The target is a glycosyltransferase family 2 protein from Lactobacillaceae.

Target sequence: MATSKLTIVVPAYNEEEVLTSSVQKLLAVEDQIAAQTVLGQRADILIVDEGSMDHTWDIIEKLHAMNSRVRGLRFSRNFGHQSALIAGMSEAVKTADMIVTIDADLQDDPDKIGDMVDAYADGADIVYGVRNNRETDSWFKRTPAQGYY

Starting minibinder sequence: MSMWMIVFFPDGSAVVFPYEDIEPLIRAKKRPDGKVELYFGDSDEPIVVSMDDALKIIAEYMRRNQ

Predicted structure:
């Protein structure tokens, strides 16, 4: 049965002081989204430990033990924020229909994630319906027509 | 870092956008050969790259547009 899956990718470097509260908030956000959409049981959080030197990884392991929807990837040392983001996205694209990236300190408001999902789901119904009716033919036809000028 | 979203569609296409602007900044389409066409802004001329390179390009775009 095809259901949409949301993965929230969270790069983390030395975030031992905030990570537990941030992940609990993100899980609550995913629960709220699941109550209103088809994403239900297919929502998870992928934390990418950038090679932290504090207890960040220990906290990830504890959170995973408490809730299997919390997953982790770990670098042996810090290869930078962008490497962590690429690794998280590379893992998430294997199964996710939607990926949201957000920093572990939640300086961006996680309550906006639901708005992004709702707004895009509504727009995707309109755009997706039009693209399904026209994408195979109209997209390619328009592209070649532009080339003869 | 800004919050970003990537959405994949059943036809093999995808869109990438920041939370402040639901209009896509990058559109992507997976080709039958496994490569990815990336479209930036309103351009109709894609670059064609491997999936691994596509993710690197997207990550760099996210970094530059924070």
């Amino acid at each position: 049965m095809a259901t949409s899956k949301l993965t929230i990718v969270v790069p983390a470097y030395n975030e031992e002081e905030v990570l537990t509260s941030s992940v609990q908030k993100l899980l609550a956000v995913e629960d709220q989204i699941a109550a209103q959409t088809v994403l239900g049981q297919r929502a998870d959080i992928l934390i990418v430990d950038e090679g932290s030197m504090d207890h960040t990884w220990d906290i990830i392991e504890k959170l995973h033990a408490m809730n299997s929807r919390v997953r982790g990837l770990r670098f042996s040392r810090n290869f930078g924020h962008q490497s962590a983001l690429i690794a998280g996205m590379s893992e998430a694209v294997k199964t996710a229909d939607m990926i949201v990236t957000i920093d572990a300190d939640l300086q961006d408001d996680p309550d906006k994630i639901g708005d992004m999902v709702d707004a895009y789901a509504d727009g995707a119904d309109i755009v997706y319906g039009v693209r399904n009716n026209r994408e195979t033919d109209s997209w390619f036809k328009r592209t070649p027509a532009q080339g003869y000028y | 870092m800004s919050m970003w979203m990537i959405v994949f569609f059943p036809d093999g296409s995808a869109v990438v956008f920041p939370y402040e602007d639901i209009e896509p900044l990058i559109r992507a389409k997976k080709r039958p050969d496994g490569k990815v066409e990336l479209y930036f802004g309103d351009s109709d001329e894609p670059i064609v790259v491997s999936m691994d390179d596509a993710l690197k390009i997207i990550a760099e775009y996210m970094r530059r547009n924070q």

Every structure and binding outcome here is a computational prediction, and none comes from an assay.

With W4H, predicted binding comes out far weaker than for the template, meaning the best design so far, here the starting sequence. The binder's Trp4, in its first strand, pairs backbone to backbone with the target's Thr101. Histidine could make the same bond, yet the variant has no reliable placement on the target. The large indole may be needed to support the strand.

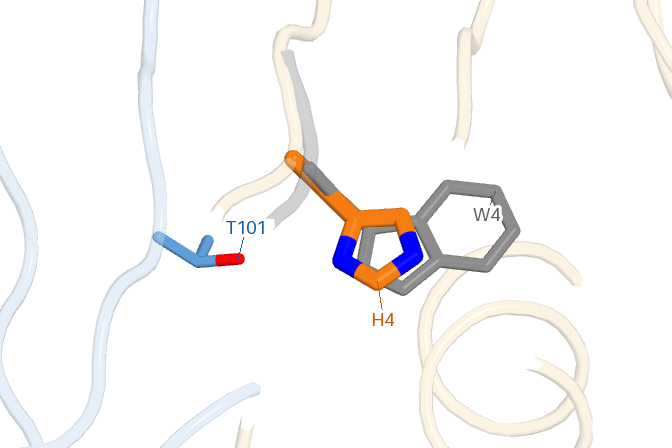
W4H is laid onto the template's pose near the target's Thr101, with the old side chain gray, the new one orange and target residues blue. In every panel, a dashed line is a polar contact in that particular model; the text counts only contacts that most of the models share.

For the D44V/L55R/I58L variant, predicted affinity declines sharply. The binder's helical Leu55 rests against the target's Met89, Ser90 and Val93, while its Asp44 and Ile58 make no lasting contact. No dependable complex emerges. Arginine's charge plausibly suits that largely nonpolar patch poorly, though the other swaps may contribute.

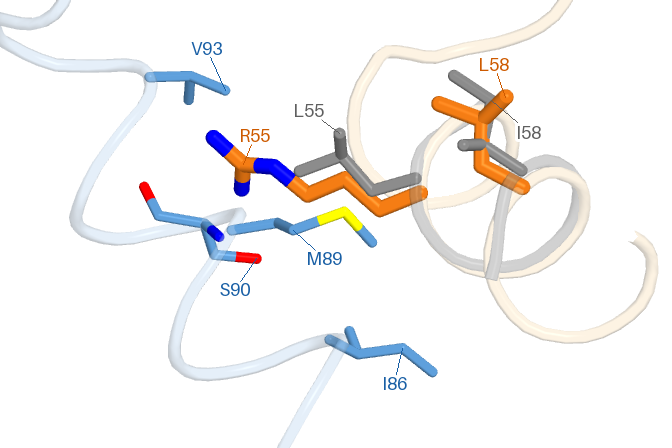
L55R and I58L are overlaid on the template's pose beside the target's Ile86, Met89, Ser90 and Val93.

The M3S/I22Q/R27G variant is predicted to bind much more weakly than the template. The binder's Met3 reaches from a loop to the target's Val100, Ile102, Asp108, Lys112, Ile113 and Met116, whereas its Ile22 only grazes the target and its Arg27 has no stable partner. The variant's position is uncertain, perhaps because serine is too small and polar to replace methionine.

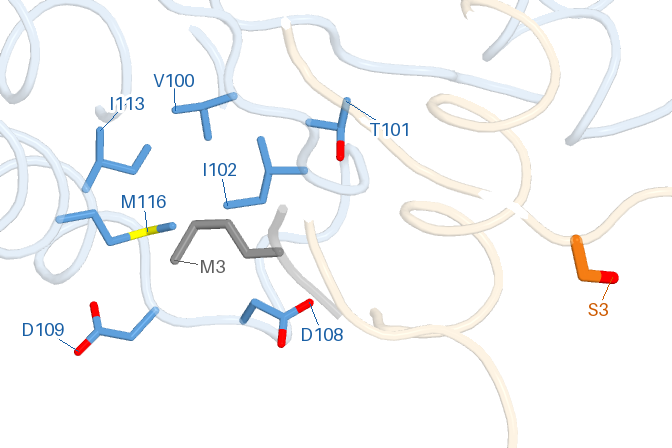
M3S is set on the template's pose among the target's Val100, Ile102, Ile113 and Met116.

With S13T/A59L/E60K, modelled binding comes out far weaker. In the template, the binder's Ser13 and Glu60 hydrogen-bond to the target's Arg131 and Gln82 respectively, and its Ala59 sits against the target's Ile86. The variant finds no convincing fit. Leucine may crowd the facing helices, or the charge reversal may hurt.

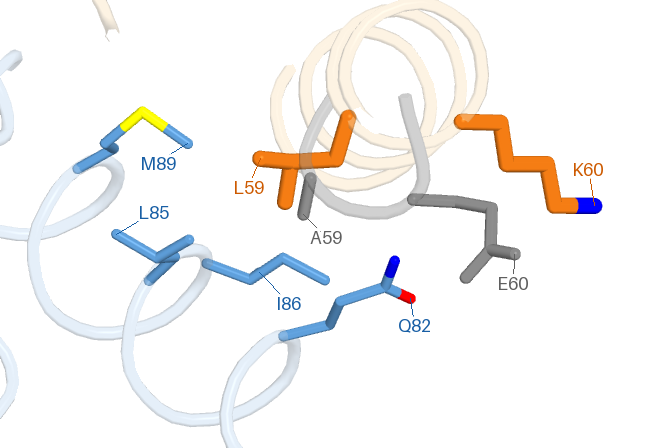
A59L and E60K appear with the target's Gln82, Leu85, Ile86 and Met89.

For the M1S/E20D/K29R variant, computed affinity improves. The binder's Met1 lies against the target's Asp103 and bonds to it through the backbone; Ser1 also touches it and forms a hydrogen bond. Binder positions 20 and 29 have no consistent contact before or after, but its Arg27 now meets the target's Phe140. A small polar residue may suit the acidic neighbor, though no swap is isolated. This design becomes the template.

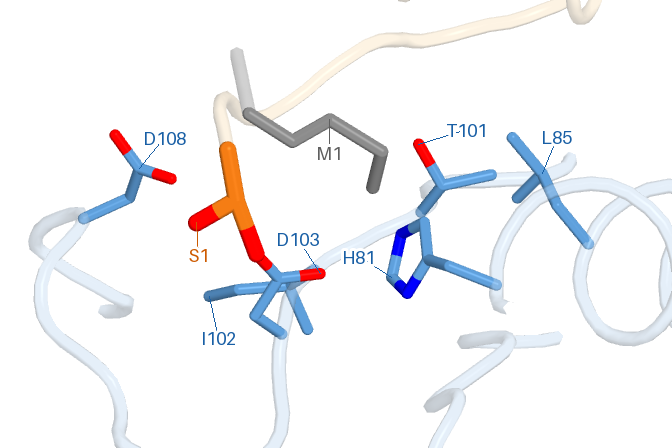
M1S is shown near the target's Ile102, Asp103 and Asp108.

The S1M/M3L/M5I variant is expected to bind far more weakly than the new template. The binder shifts, and its first residue leaves the target's Asp103. Its Leu3 loses the target's Val100 and Ile113, its Ile5 loses Val117, and its Val15 loses Tyr120. Branched side chains seem unable to match methionine's flexible reach into this hydrophobic surface.

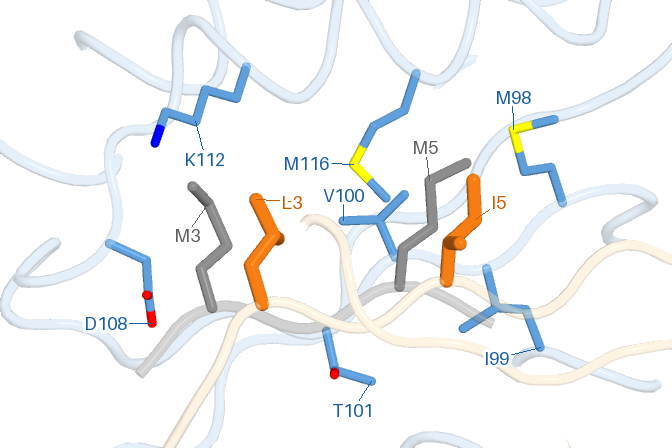
M3L and M5I are drawn with the target's Met98, Val100, Asp108 and Met116.

With M3L/M5V/F9I, predicted binding again comes out much weaker. The binder's Met3 and Met5 give way to shorter residues, and its Phe9, which lies against the target's Tyr120 and Trp139, loses its ring. No trustworthy arrangement results, consistent with a need for long side chains at positions 3 and 5.

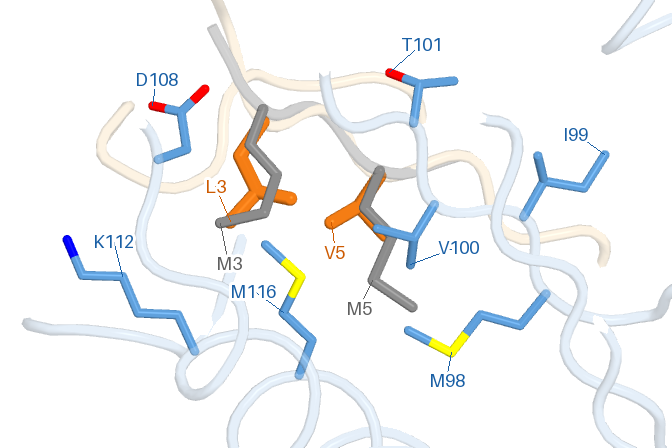
M3L and M5V are shown by the target's Met98, Val100 and Met116.

For the F9K/P10Y/R63Y variant, predicted affinity declines steeply. The binder's Lys9 trades the target's Tyr120 and Trp139 for Asp125, its Tyr10 finds no regular partner, and its Tyr63 touches the target's His81 as well as Gln82. The binder moves, gaining hydrogen bonds to the target's Asp108 but losing those to Asp103 and Gln82. The new contacts apparently cannot replace the aromatic packing and the earlier fit.

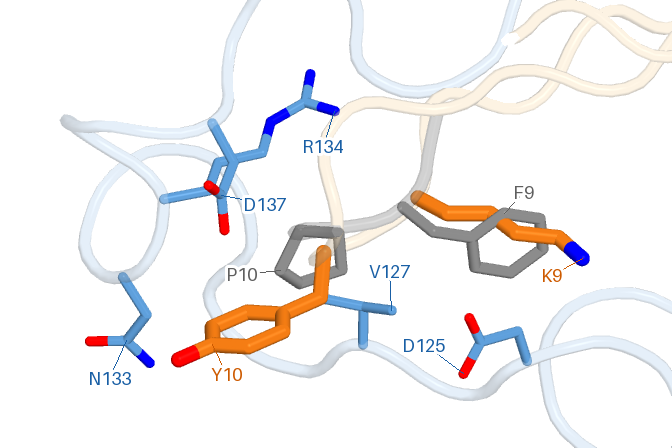
F9K and P10Y appear near the target's Asp125 and Val127, with the old binder laid onto the new pose.

The S2G variant is predicted to bind more weakly than the template. The binder's Ser2, in the opening loop, only brushes the target's Thr101, Asp103 and Asp108, while Gly2 makes a backbone hydrogen bond to Asp108. The contacts do not explain the decline.

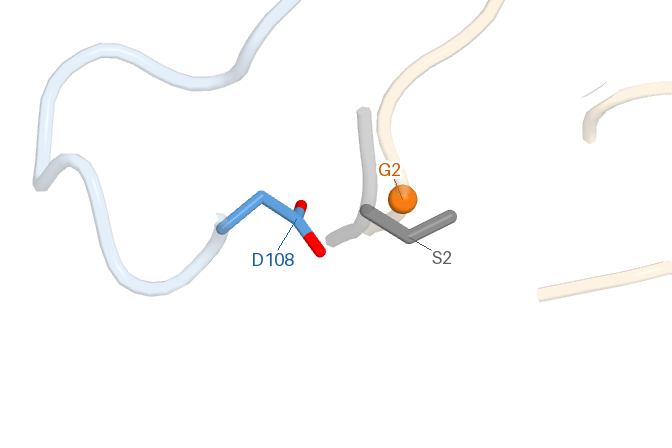
S2G is shown beside the target's Asp108.

With W4S/V7D/D42Q, computed binding comes out far weaker, with no settled placement. The binder's Trp4 is replaced again, and its Val7, which nestles against the target's Met98 and Tyr120, becomes charged. Its Asp42 has no steady contact to lose. Aspartate favors neither strands nor nonpolar neighbors, so damage to the pairing strand is a likely cause.

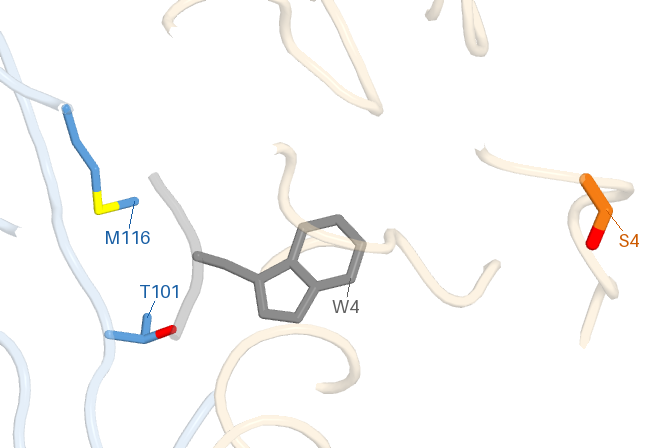
W4S is superimposed on the template's pose near the target's Thr101 and Met116.

For the S2G/F9Y/Y19A variant, modelled affinity improves. The binder's Gly2 again bonds to the target's Asp108, its Tyr9 moves from the target's Tyr120 and Trp139 to Ala124, and its Ala19 keeps the contact Tyr19 had with the target's Met116. Its Val15 loses the target's Trp139. Since S2G alone is unfavorable, the gain probably involves F9Y, Y19A or the combination, though the contacts offer no clear reason. All three swaps enter the template.

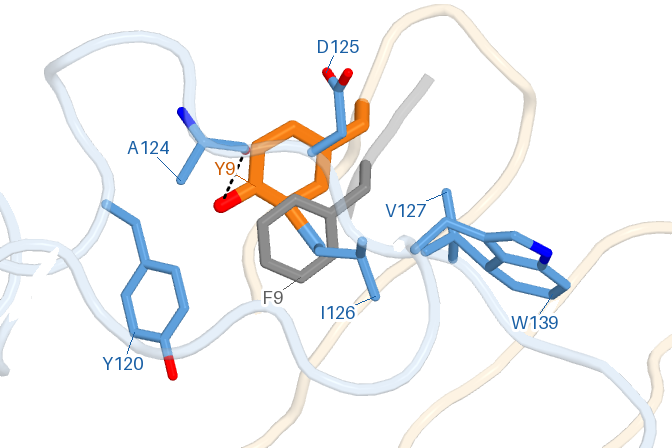
F9Y is drawn among the target's Tyr120, Ala124, Val127 and Trp139.

The I22T variant is predicted to bind more weakly than this template. The binder's loop residue Ile22 touches the target's Pro144 and makes a backbone hydrogen bond to Tyr120; Thr22 meets only Ala145. The binder's Val15 also loses the target's Tyr120, and its Phe17 loses Met116. The larger, nonpolar isoleucine may help hold the neighboring strand against the target.

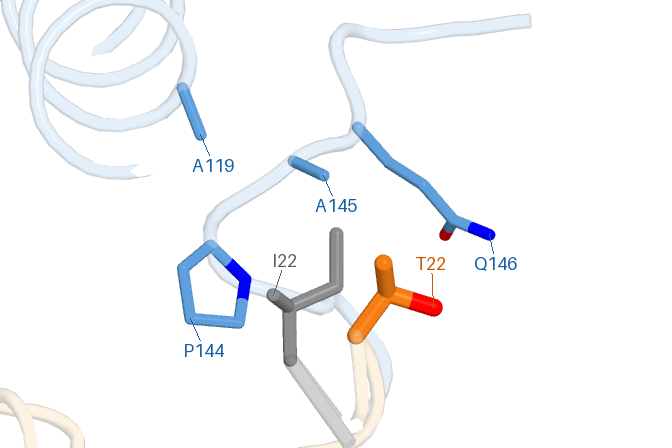
I22T appears with the target's Ala119, Pro144 and Ala145.

With I6W/F17Y/L55Y, predicted binding comes out much weaker. The binder's Ile6 pairs with the backbone of the target's Ile99, its Phe17 covers the target's Met116 and Tyr120, and its Leu55 meets the helix bearing the target's Met89. All three grow, and no credible complex forms, which suggests crowding.

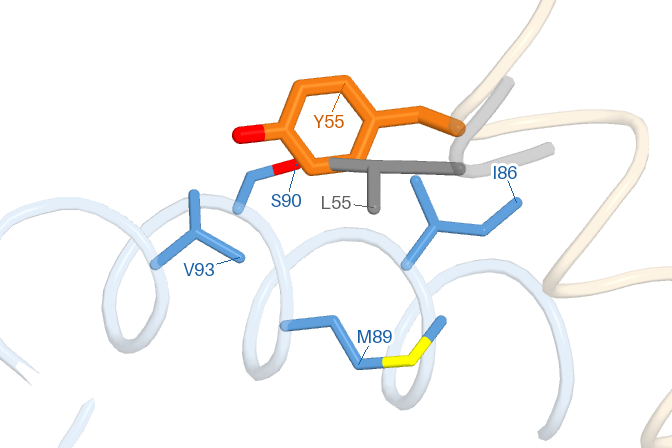
L55Y is placed on the template's pose beside the target's Met89, Ser90 and Val93.

For the I6W variant alone, computed affinity declines, though less severely. The binder's Trp6 keeps the backbone pairing and adds packing against the target's Met89, Ile99 and Thr101. However, its Leu55 loses the target's Val93 and its Met62 loses Met89. The indole seems to gain its contacts by displacing the binder's helix.

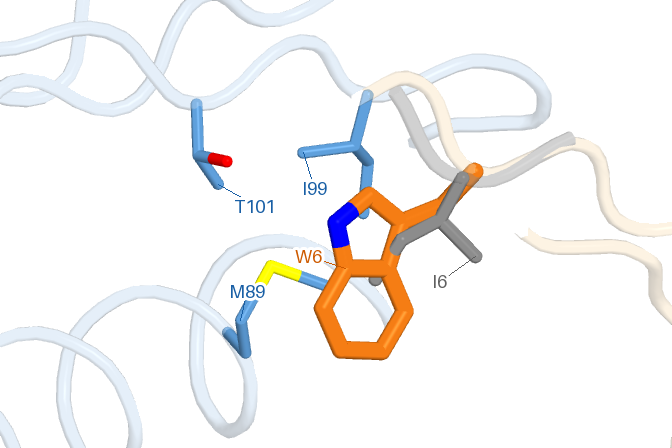
I6W is shown with the target's Met89, Ile99 and Thr101.

The S1M/Y9K/I22G variant is expected to bind far more weakly. The binder repositions: its Met1 meets the target's His81 and Asp103, its Lys9 leaves the target's Ala124 to touch Tyr120 and form a salt bridge with Asp125, and its Gly22 gives up the target's Tyr120 and Pro144 for a backbone bond to Arg134. The salt bridge evidently cannot offset the other changes, which may include lost support from Ile22.

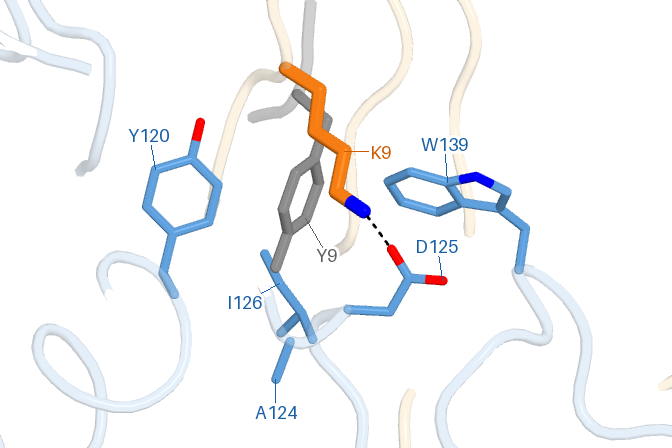
Y9K is drawn near the target's Tyr120, Ala124 and Asp125.

With W4V/L55M/A59Y, modelled binding comes out far weaker and the placement is unresolved. Besides replacing Trp4 and Leu55, this design puts a large ring at the binder's Ala59, which fits against the target's Leu85 and Ile86 and bonds to Gln82 through its backbone. As with leucine there, a clash is plausible, but losing Trp4 could suffice.

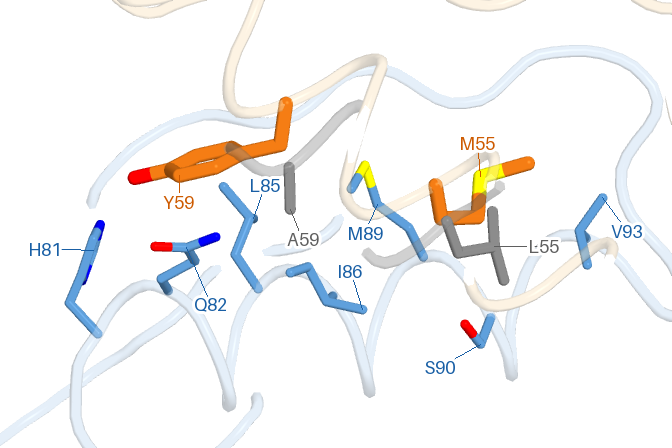
A59Y and L55M face the target's Gln82, Leu85, Ile86 and Met89.

For the S1N/M5I/R27S variant, predicted affinity falls a long way, and no reliable complex is found. The binder's Ser1 and Arg27 touch the target only lightly in this template, whereas its Met5 lies against the target's Val100, Met116 and Val117. Shortening Met5 is therefore a reasonable suspect, as in the earlier designs that replace it.

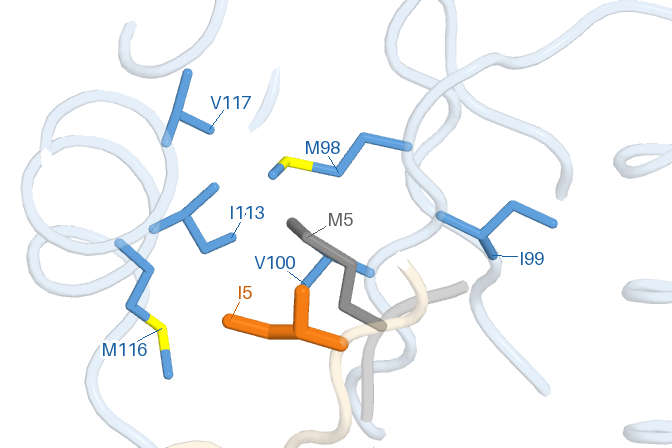
M5I appears among the target's Val100, Met116 and Val117.

The L25K variant is expected to bind more strongly than the template, and replaces it. Neither leucine nor lysine at this position in the binder's third strand makes sustained contact with the target, so the contacts leave the gain unexplained. Lysine may simply suit the binder's own surface better.

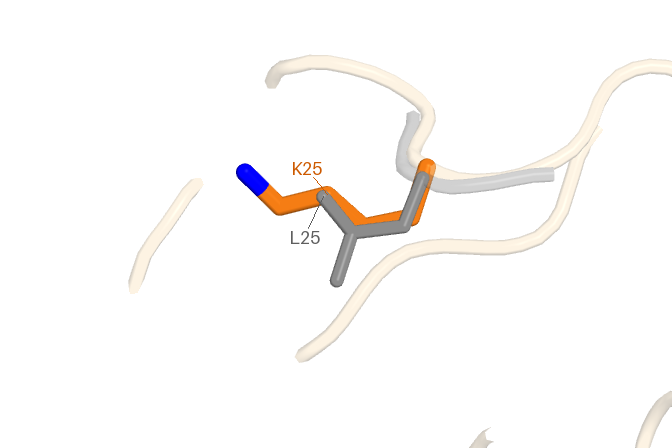
L25K is shown with no target residue close enough to draw.

This is the best design overall. It carries M1S/S2G/F9Y/Y19A/E20D/L25K/K29R and is predicted to bind far more strongly than the starting binder, with a confidently modelled interface.

Final sequence: SGMWMIVFYPDGSAVVFPADDIEPKIRARKRPDGKVELYFGDSDEPIVVSMDDALKIIAEYMRRNQ

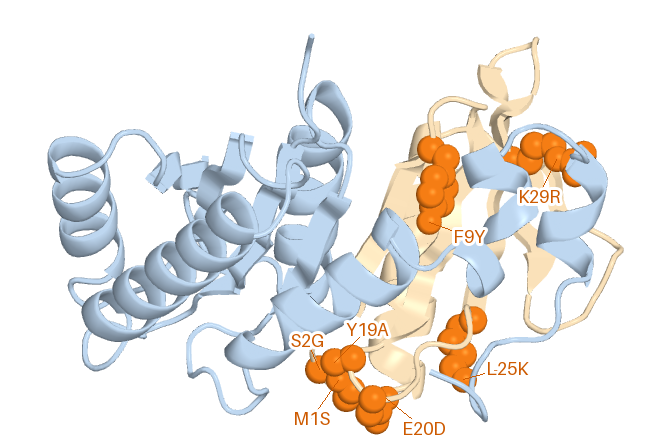
The final complex has the target in pale blue, the binder in pale orange and side chains that differ from the start as orange spheres.

The predictions favor a binder that pairs a strand with the target's backbone, through Trp4, Ile6 and Phe8 opposite the target's Thr101, Ile99 and Asp97. Long, flexible, nonpolar side chains at binder positions 3 and 5 appear to suit the surface around the target's Val100, Ile102, Ile113, Met116 and Val117. The binder's hydrophobic Val7, Val15 and Phe17 gather around the target's Tyr120, with isoleucine preferred to threonine at nearby position 22. The binder's Arg27, Arg29 and Tyr39 lie against the target's Trp139 and Phe140, and its helix meets the target's Leu85 to Ser90 through Leu55, Lys56, a small Ala59 and Met62.

The better-ranked designs also have serine at binder position 1, an aromatic residue at 9 and lysine at 25. Predicted binding suffers with histidine at 4, tryptophan at 6 or glycine introduced alone at 2. On less direct evidence from combined swaps, the predictions also argue against shortening Met3 or Met5, enlarging Ala59, or putting a charge at 7, 9 or 55.